Side-chain swaps in a nanobody against a DUF2251 domain-containing protein

The starting design is a nanobody (VHH) that sits across several strands of a DUF2251 domain-containing protein and reaches into the acidic loops beside them. Every structure and binding outcome here is a computational prediction, and none comes from an experiment.

Target sequence: MQSLLFTPGDAYLAADSSTYPWYVVFEDEGVAAYFYACDRTRGTDDDAIVDAMLVYNVSSLRDPEKQRLASIQWSRDGMQAVMYLDGVAQGLFDFAKRIGSCRLDFPNFMAAQGETWRQSSHAWDDEALRTFESGLYAEPAN

Starting nanobody: QVQLQESGGGLVQPGGSLRLSCAASGTSSLYGGVGWYRQAPGKERELVASIGIRGYLRYAESVEGRFTISRDNVKNTLYLQMNSLKPEDTAMYYCRDKYYNSWGQGTQVTVSS

Co-folded model of the target and the binder:
Amino acid sequence: MQSLLFTPGDAYLAADSSTYPWYVVFEDEGVAAYFYACDRTRGTDDDAIVDAMLVYNVSSLRDPEKQRLASIQWSRDGMQAVMYLDGVAQGLFDFAKRIGSCRLDFPNFMAAQGETWRQSSHAWDDEALRTFESGLYAEPAN
Amino acid sequence: QVQLQESGGGLVQPGGSLRLSCAASGTSSLYGGVGWYRQAPGKERELVASIGIRGYLRYAESVEGRFTISRDNVKNTLYLQMNSLKPEDTAMYYCRDKYYNSWGQGTQVTVSS
């Protein structure tokens, strides 16, 4: 797990998967904060993004000067990533299924472009989260 | 792992210009989340300008309209063009690669009459 202690308005936390070519980025650029799924084979920066979901609008936060803890956890097989904000899951990417699950149900505007995860509805999925979290501590298969 | 090396700092009169460069080595390209920060003596380090993962440019209010951040992905170099410099711009300037969580050693900019 990788973590960042930050004040809303300027944040960047990246985490590589153990499984090529995936990585994820949490970024707060000052107006809004997003969680991005990225594919290293597509290029860098904007070109690498395959899915994007809103975490928060800075103007909507209570106590915007309060420090927060962002954390990114990968599954053991490197095919799922969850971003947490102060211990509360905000989004999950499943790279095998090519879908995102967003706590805010942020619409998948990128799906209309035809070059990204078309089946990624961003609908929040509590069971997917529970499965992910239970898999973090499971013993390796015999 | 990436190593960052700043250059282009120096002493300049108010109203003058400087161009800072940050050369990256140890990687074939800079990932998103690069920027320039500065720290004056006795103050906390502050963001000056950044390029986000989506390519959007962000500037501190105090430098907007005077400074320009840019990146050359072929040369793997980040730039900061500083125009209309003021005494309050005096600081140690650092480049940062947020992906690798790496900082340069800094380059001093001093604006004095």

Numbering runs sequentially along each chain, with no antibody scheme applied. In the binder's CDR2, I53 lies against target V25, E27, Y36, D45 and I49, while its backbone hydrogen-bonds to E27 and the backbone of D46. Binder R54 rests on target Y36 and I49. Target D10 forms salt bridges with binder R58 and K98 and a hydrogen bond with binder Y37.

In CDR3, Y99 covers target A14, D16 and Y23, and in CDR1, Y31 meets target R40 and T44. Binder G32 and R71 make polar contacts with target D45. Each candidate is made from the best design so far, called the baseline, and compared with it.

1. Swapping R to Y at position 54 is predicted to be strongly deleterious. The arginine lies along target Y36 and I49, whereas the tyrosine variant cannot be placed on the target with confidence. A rigid ring may fit this spot less easily than a flexible chain. The starting design remains the baseline.

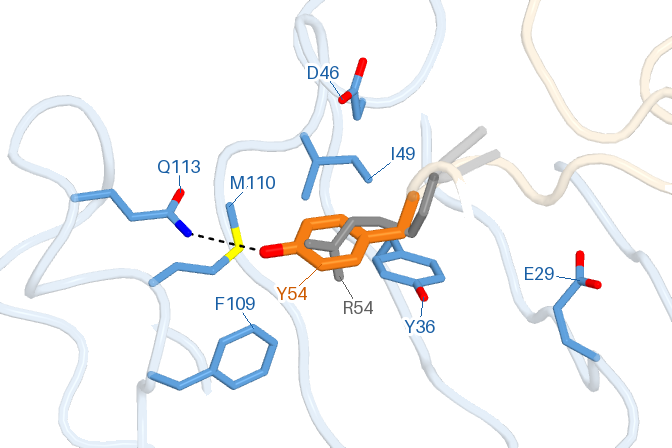
R to Y at position 54 near target Y36, D46 and I49, with the old side chain gray, the new one orange and target residues blue. Dashes in these pictures mark polar contacts in a single prediction; a bond that most other predictions lack is treated as absent in the text.

2. R to H at position 58, in CDR2, is computed to be unfavorable. Arginine pairs with target D10, hydrogen-bonds to the backbone of G9 and leans on E29. Histidine gains hydrogen bonds to E29 but loses G9 and D10, probably because it is shorter and mostly uncharged. R58 stays.

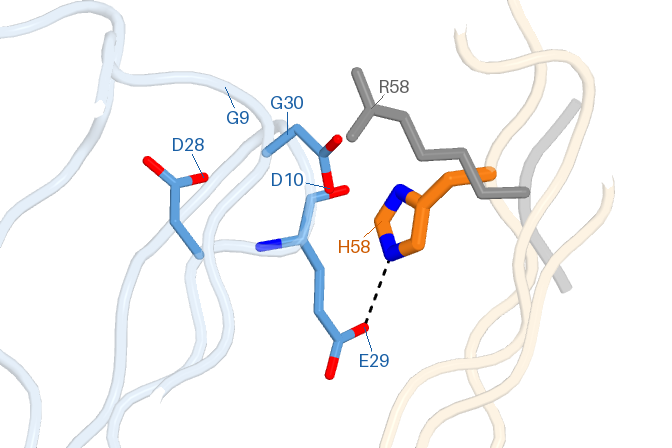
R to H at position 58, with target G9, D10 and E29.

3. In CDR1, S to Y at position 29 is predicted to weaken binding sharply. The serine has no lasting contact with the target, so lost contacts do not explain why this candidate lacks a reliable binding mode. The large ring might disturb the loop's shape. Serine is kept.

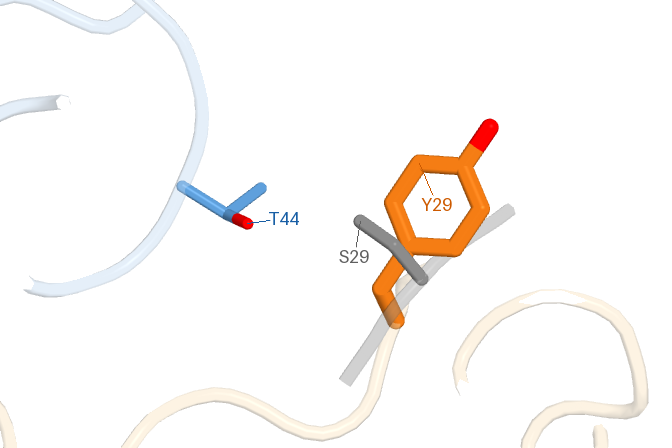
S to Y at position 29, with target T44.

4. The candidate with Y to L at position 99 is far inferior by the score. Tyrosine spreads over target A14, D16 and Y23 and hydrogen-bonds to D16 and R40. Leucine offers neither a flat ring nor a hydroxyl, which plausibly explains why no well-defined complex emerges. Y99 stays.

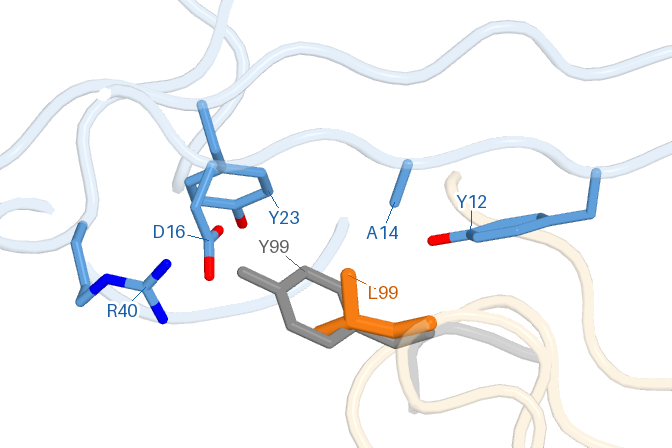
Y to L at position 99, overlaid on the baseline pose, with target A14, D16, Y23 and R40.

5. Changing I to R at position 53 is computed to be highly unfavorable. Isoleucine sits on the hydrophobic patch formed by target V25, Y36 and I49, and with arginine the binder's placement becomes uncertain. Although acidic residues border the patch, burying a long, charged side chain there probably costs too much. The swap is dropped.

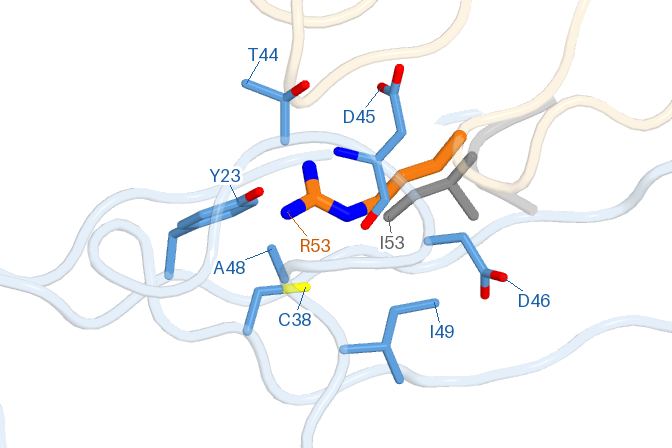
I to R at position 53, overlaid on the baseline pose, with target D45, D46 and I49.

6. G to S at position 52, in CDR2, is predicted to be beneficial. Both residues only graze target E27 and E29, but binder R58 picks up a contact with target G30. The local contacts explain little, though serine may steady the loop by restricting a backbone that glycine leaves flexible. S52 becomes part of the baseline.

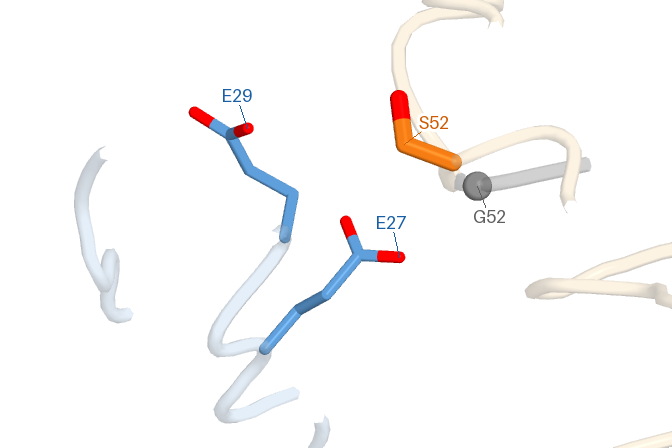
G to S at position 52, with target E27 and E29.

7. Swapping S to K at position 52 is predicted to weaken binding. Lysine forms a salt bridge with target D10 and presses against E27 and E29, and binder Y56 now touches target E29. However, binder Y37 loses its hydrogen bond to target D10, binder R58 its bond to target G9, and binder R54 its contact with target I49. The new charge pair seems to come at the expense of the existing network, so S52 stays.

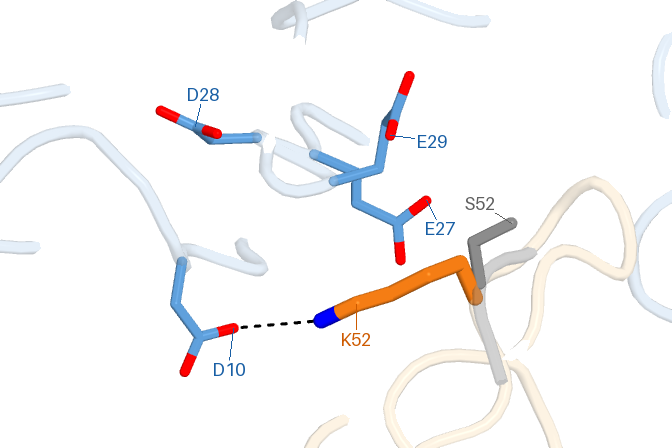
S to K at position 52, with target D10, E27 and E29.

8. G to K at position 33, in CDR1, is predicted to be severely deleterious. Glycine lies just within reach of target Y12 and D45, and the lysine variant finds no dependable docking position. There may be no room for a long side chain, however suitable its charge looks. Glycine is retained.

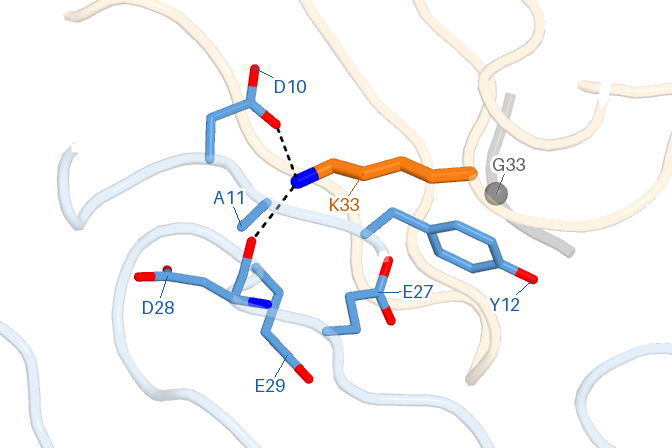
G to K at position 33, with target D10, Y12 and E27.

9. The swap of R to M at position 54 is predicted to be neutral. In the current baseline, arginine contacts target Y36 and I49 and also forms a salt bridge with D46. Methionine keeps only the Y36 and I49 contacts, suggesting that a flexible nonpolar chain can do the job without the charge. The baseline keeps R54.

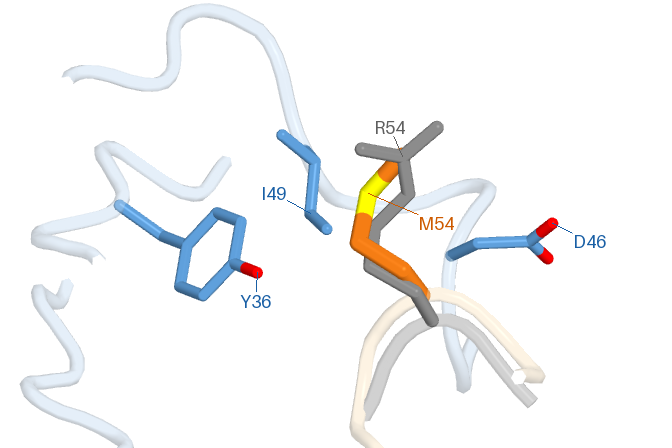
R to M at position 54, with target Y36, D46 and I49.

10. With R to F at position 54, the candidate is inferior by the score. Phenylalanine retains target Y36 and I49 and reaches F109, but gives up the D46 salt bridge. Next door, binder I53 loses its packing against target E27 and D45. Since methionine sheds the same salt bridge harmlessly, the ring's effect on its neighbor is the likelier cause. The swap is not kept.

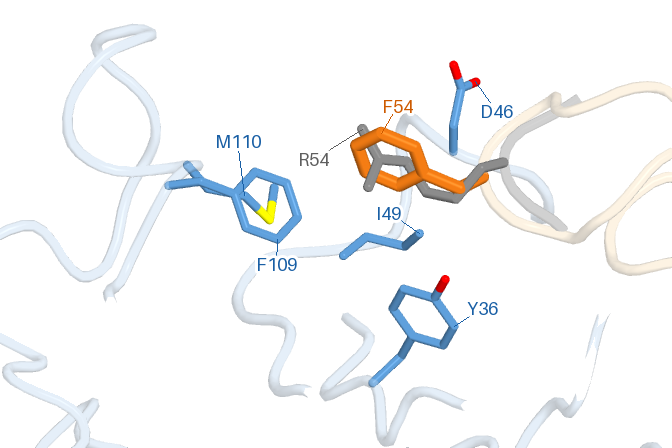
R to F at position 54, with target Y36, D46, I49 and F109.

11. I to L at position 53 is predicted to strengthen binding. Leucine keeps the contacts with target V25, Y36, D45 and I49 and the backbone hydrogen bonds to E27 and D46, while no longer pressing against E27. Moving the branch one carbon outward may suit the patch better, though no added contact shows this. The baseline now carries S52 and L53.

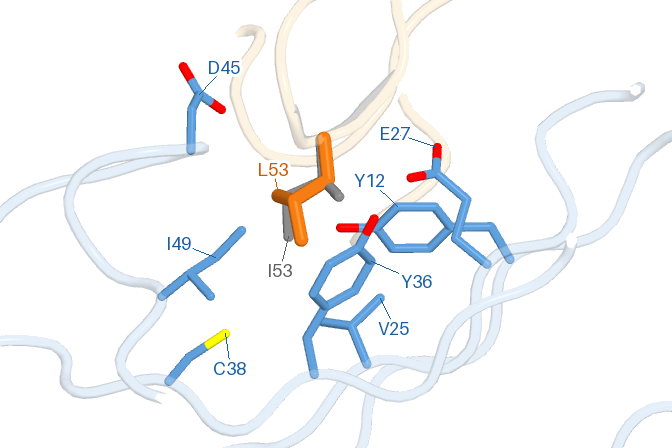
I to L at position 53, with target V25, E27, Y36, D45 and I49.

12. Changing S to H at position 52 is computed to be very unfavorable. Histidine lies firmly against target E27 and E29, which serine only brushes. As with lysine, more contact accompanies a poorer result, which suggests that bulk here crowds the interface. Serine stays.

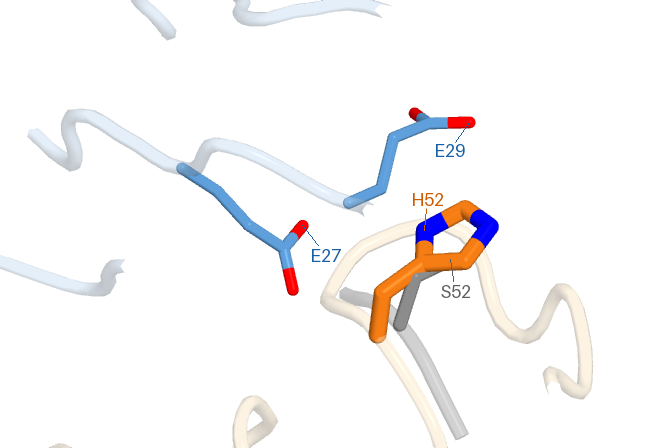
S to H at position 52, with target E27 and E29.

13. R to E at position 54 is predicted to weaken binding greatly. In this baseline, arginine forms a salt bridge with target E29, rests on Y34 and Y36 and hydrogen-bonds to Y36. The glutamate variant yields no trustworthy complex, plausibly because target E29 and D46 repel the added negative charge. R54 is retained.

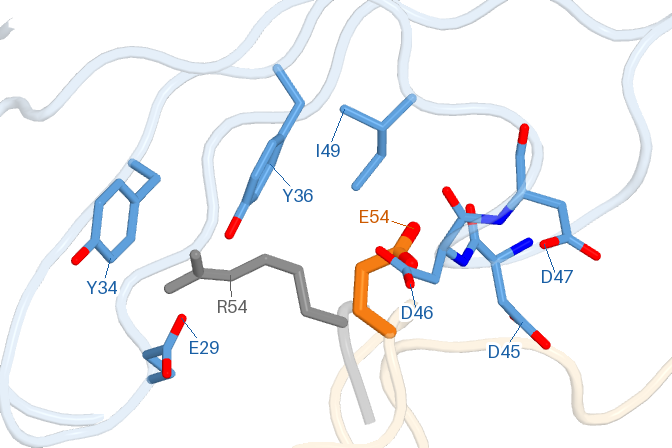
R to E at position 54, overlaid on the baseline pose, with target E29, Y34, Y36 and D46.

14. The candidate carrying L to R at position 53 is much inferior by the score. Leucine's fit against target V25, Y36 and I49 gives way to an uncertain placement of the binder. This matches the earlier arginine result and again suggests that the patch resists a buried charge. L53 stays.

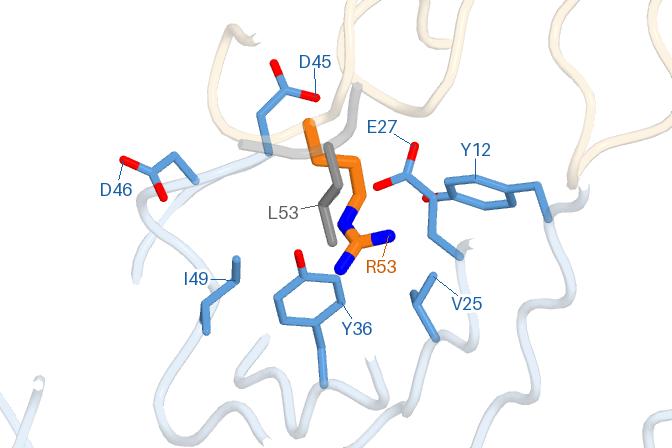
L to R at position 53, overlaid on the baseline pose, with target V25, Y36 and I49.

15. Swapping L to H at position 53 is predicted to be strongly deleterious. No convincing arrangement replaces leucine's seat on target V25, Y36 and I49. Histidine is much closer to leucine in size than arginine is, so polarity or shape probably matters as well as length. The baseline is unchanged.

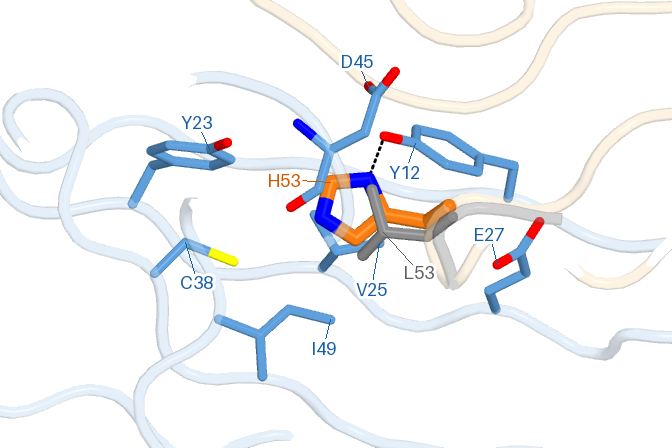
L to H at position 53, with target V25, E27, D45 and I49.

16. In CDR3, K to L at position 98 is computed to be highly unfavorable. Lysine pairs its charge with target D10 and lays its chain against Y12. Leucine cannot form that salt bridge, a likely reason why the candidate has no settled position on the target. K98 is kept.

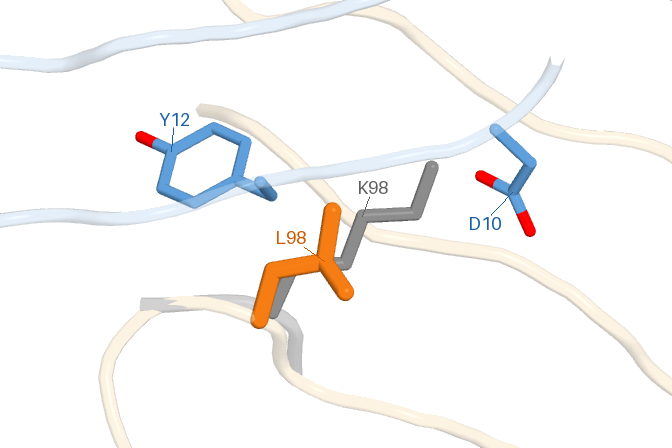
K to L at position 98, overlaid on the baseline pose, with target D10 and Y12.

17. Y to R at position 31, in CDR1, is computed to be favorable. By now the tyrosine contacts only target T44, and arginine does the same. Elsewhere, binder Y56 gains a contact with target E29 and binder R54 loses one with target Y34. These shifts do not clearly explain the gain. R31 joins S52 and L53 in the baseline.

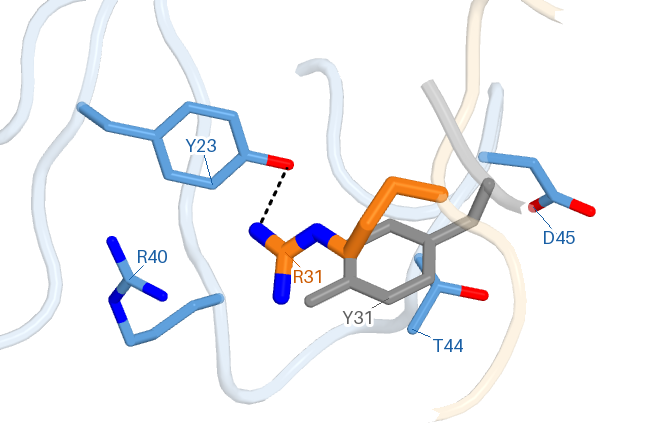
Y to R at position 31, with target R40, T44 and D45.

18. With R to T at position 31, the candidate is about level with the baseline by the score. Threonine also touches target T44, and the backbone of binder G33 gains a hydrogen bond to target Y12. The previous gain may therefore owe more to removing tyrosine than to adding a charge. The baseline keeps R31.

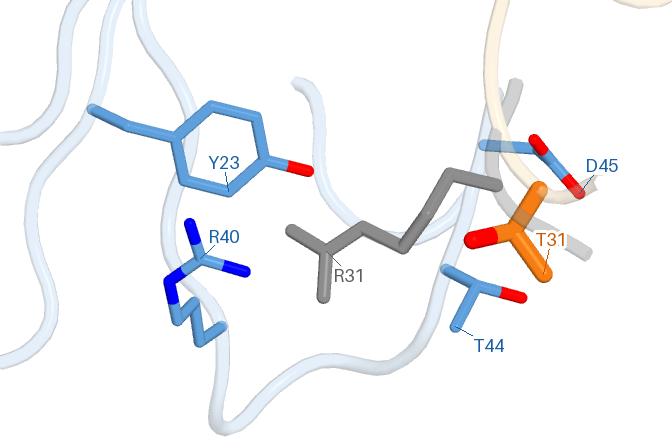
R to T at position 31, with target R40, T44 and D45.

The best design overall is candidate 17, which combines Y to R at position 31, G to S at position 52 and I to L at position 53. It is far superior to the start by the score, and its interface is modelled with confidence.

Final nanobody: QVQLQESGGGLVQPGGSLRLSCAASGTSSLRGGVGWYRQAPGKERELVASISLRGYLRYAESVEGRFTISRDNVKNTLYLQMNSLKPEDTAMYYCRDKYYNSWGQGTQVTVSS

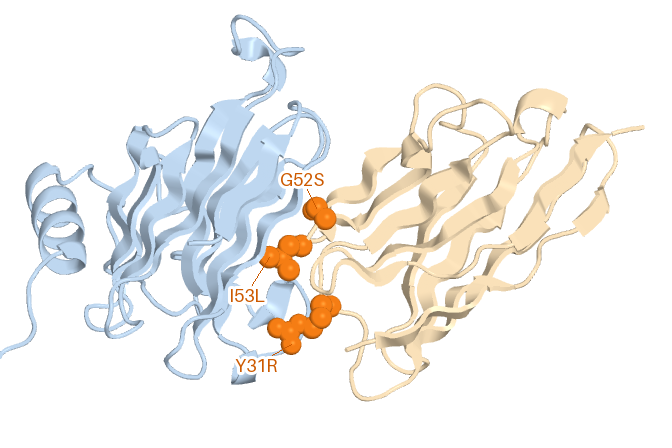
The whole final complex, with the target pale blue, the binder pale orange and the side chains that differ from the start as orange spheres.

For this target, the predictions favor a branched aliphatic residue at binder position 53, with leucine the best of those tried, seated on target V25, Y36 and I49. They also favor binder K98 for its salt bridge to target D10, and binder Y99 for covering target Y12, A14 and Y23 while hydrogen-bonding to D16 and R40. Arginine is preferred to histidine at binder position 58, where it reaches the backbone of target G9.

In the final model, binder S52, R54 and Y56 gather around target E29, with the serine making a hydrogen bond and the arginine a salt bridge. Position 52 does best with a small polar side chain, and position 54 with a flexible one such as arginine or methionine. Position 31 accepts arginine or threonine.

On the binder, the predictions argue against arginine or histidine at 53, aromatic rings or glutamate at 54, leucine at 98 or 99, and large side chains at 29, 33 or 52. Although the site is acidic, adding positive charge is no general route to stronger predicted binding, because the side chain apparently has to fit its position first.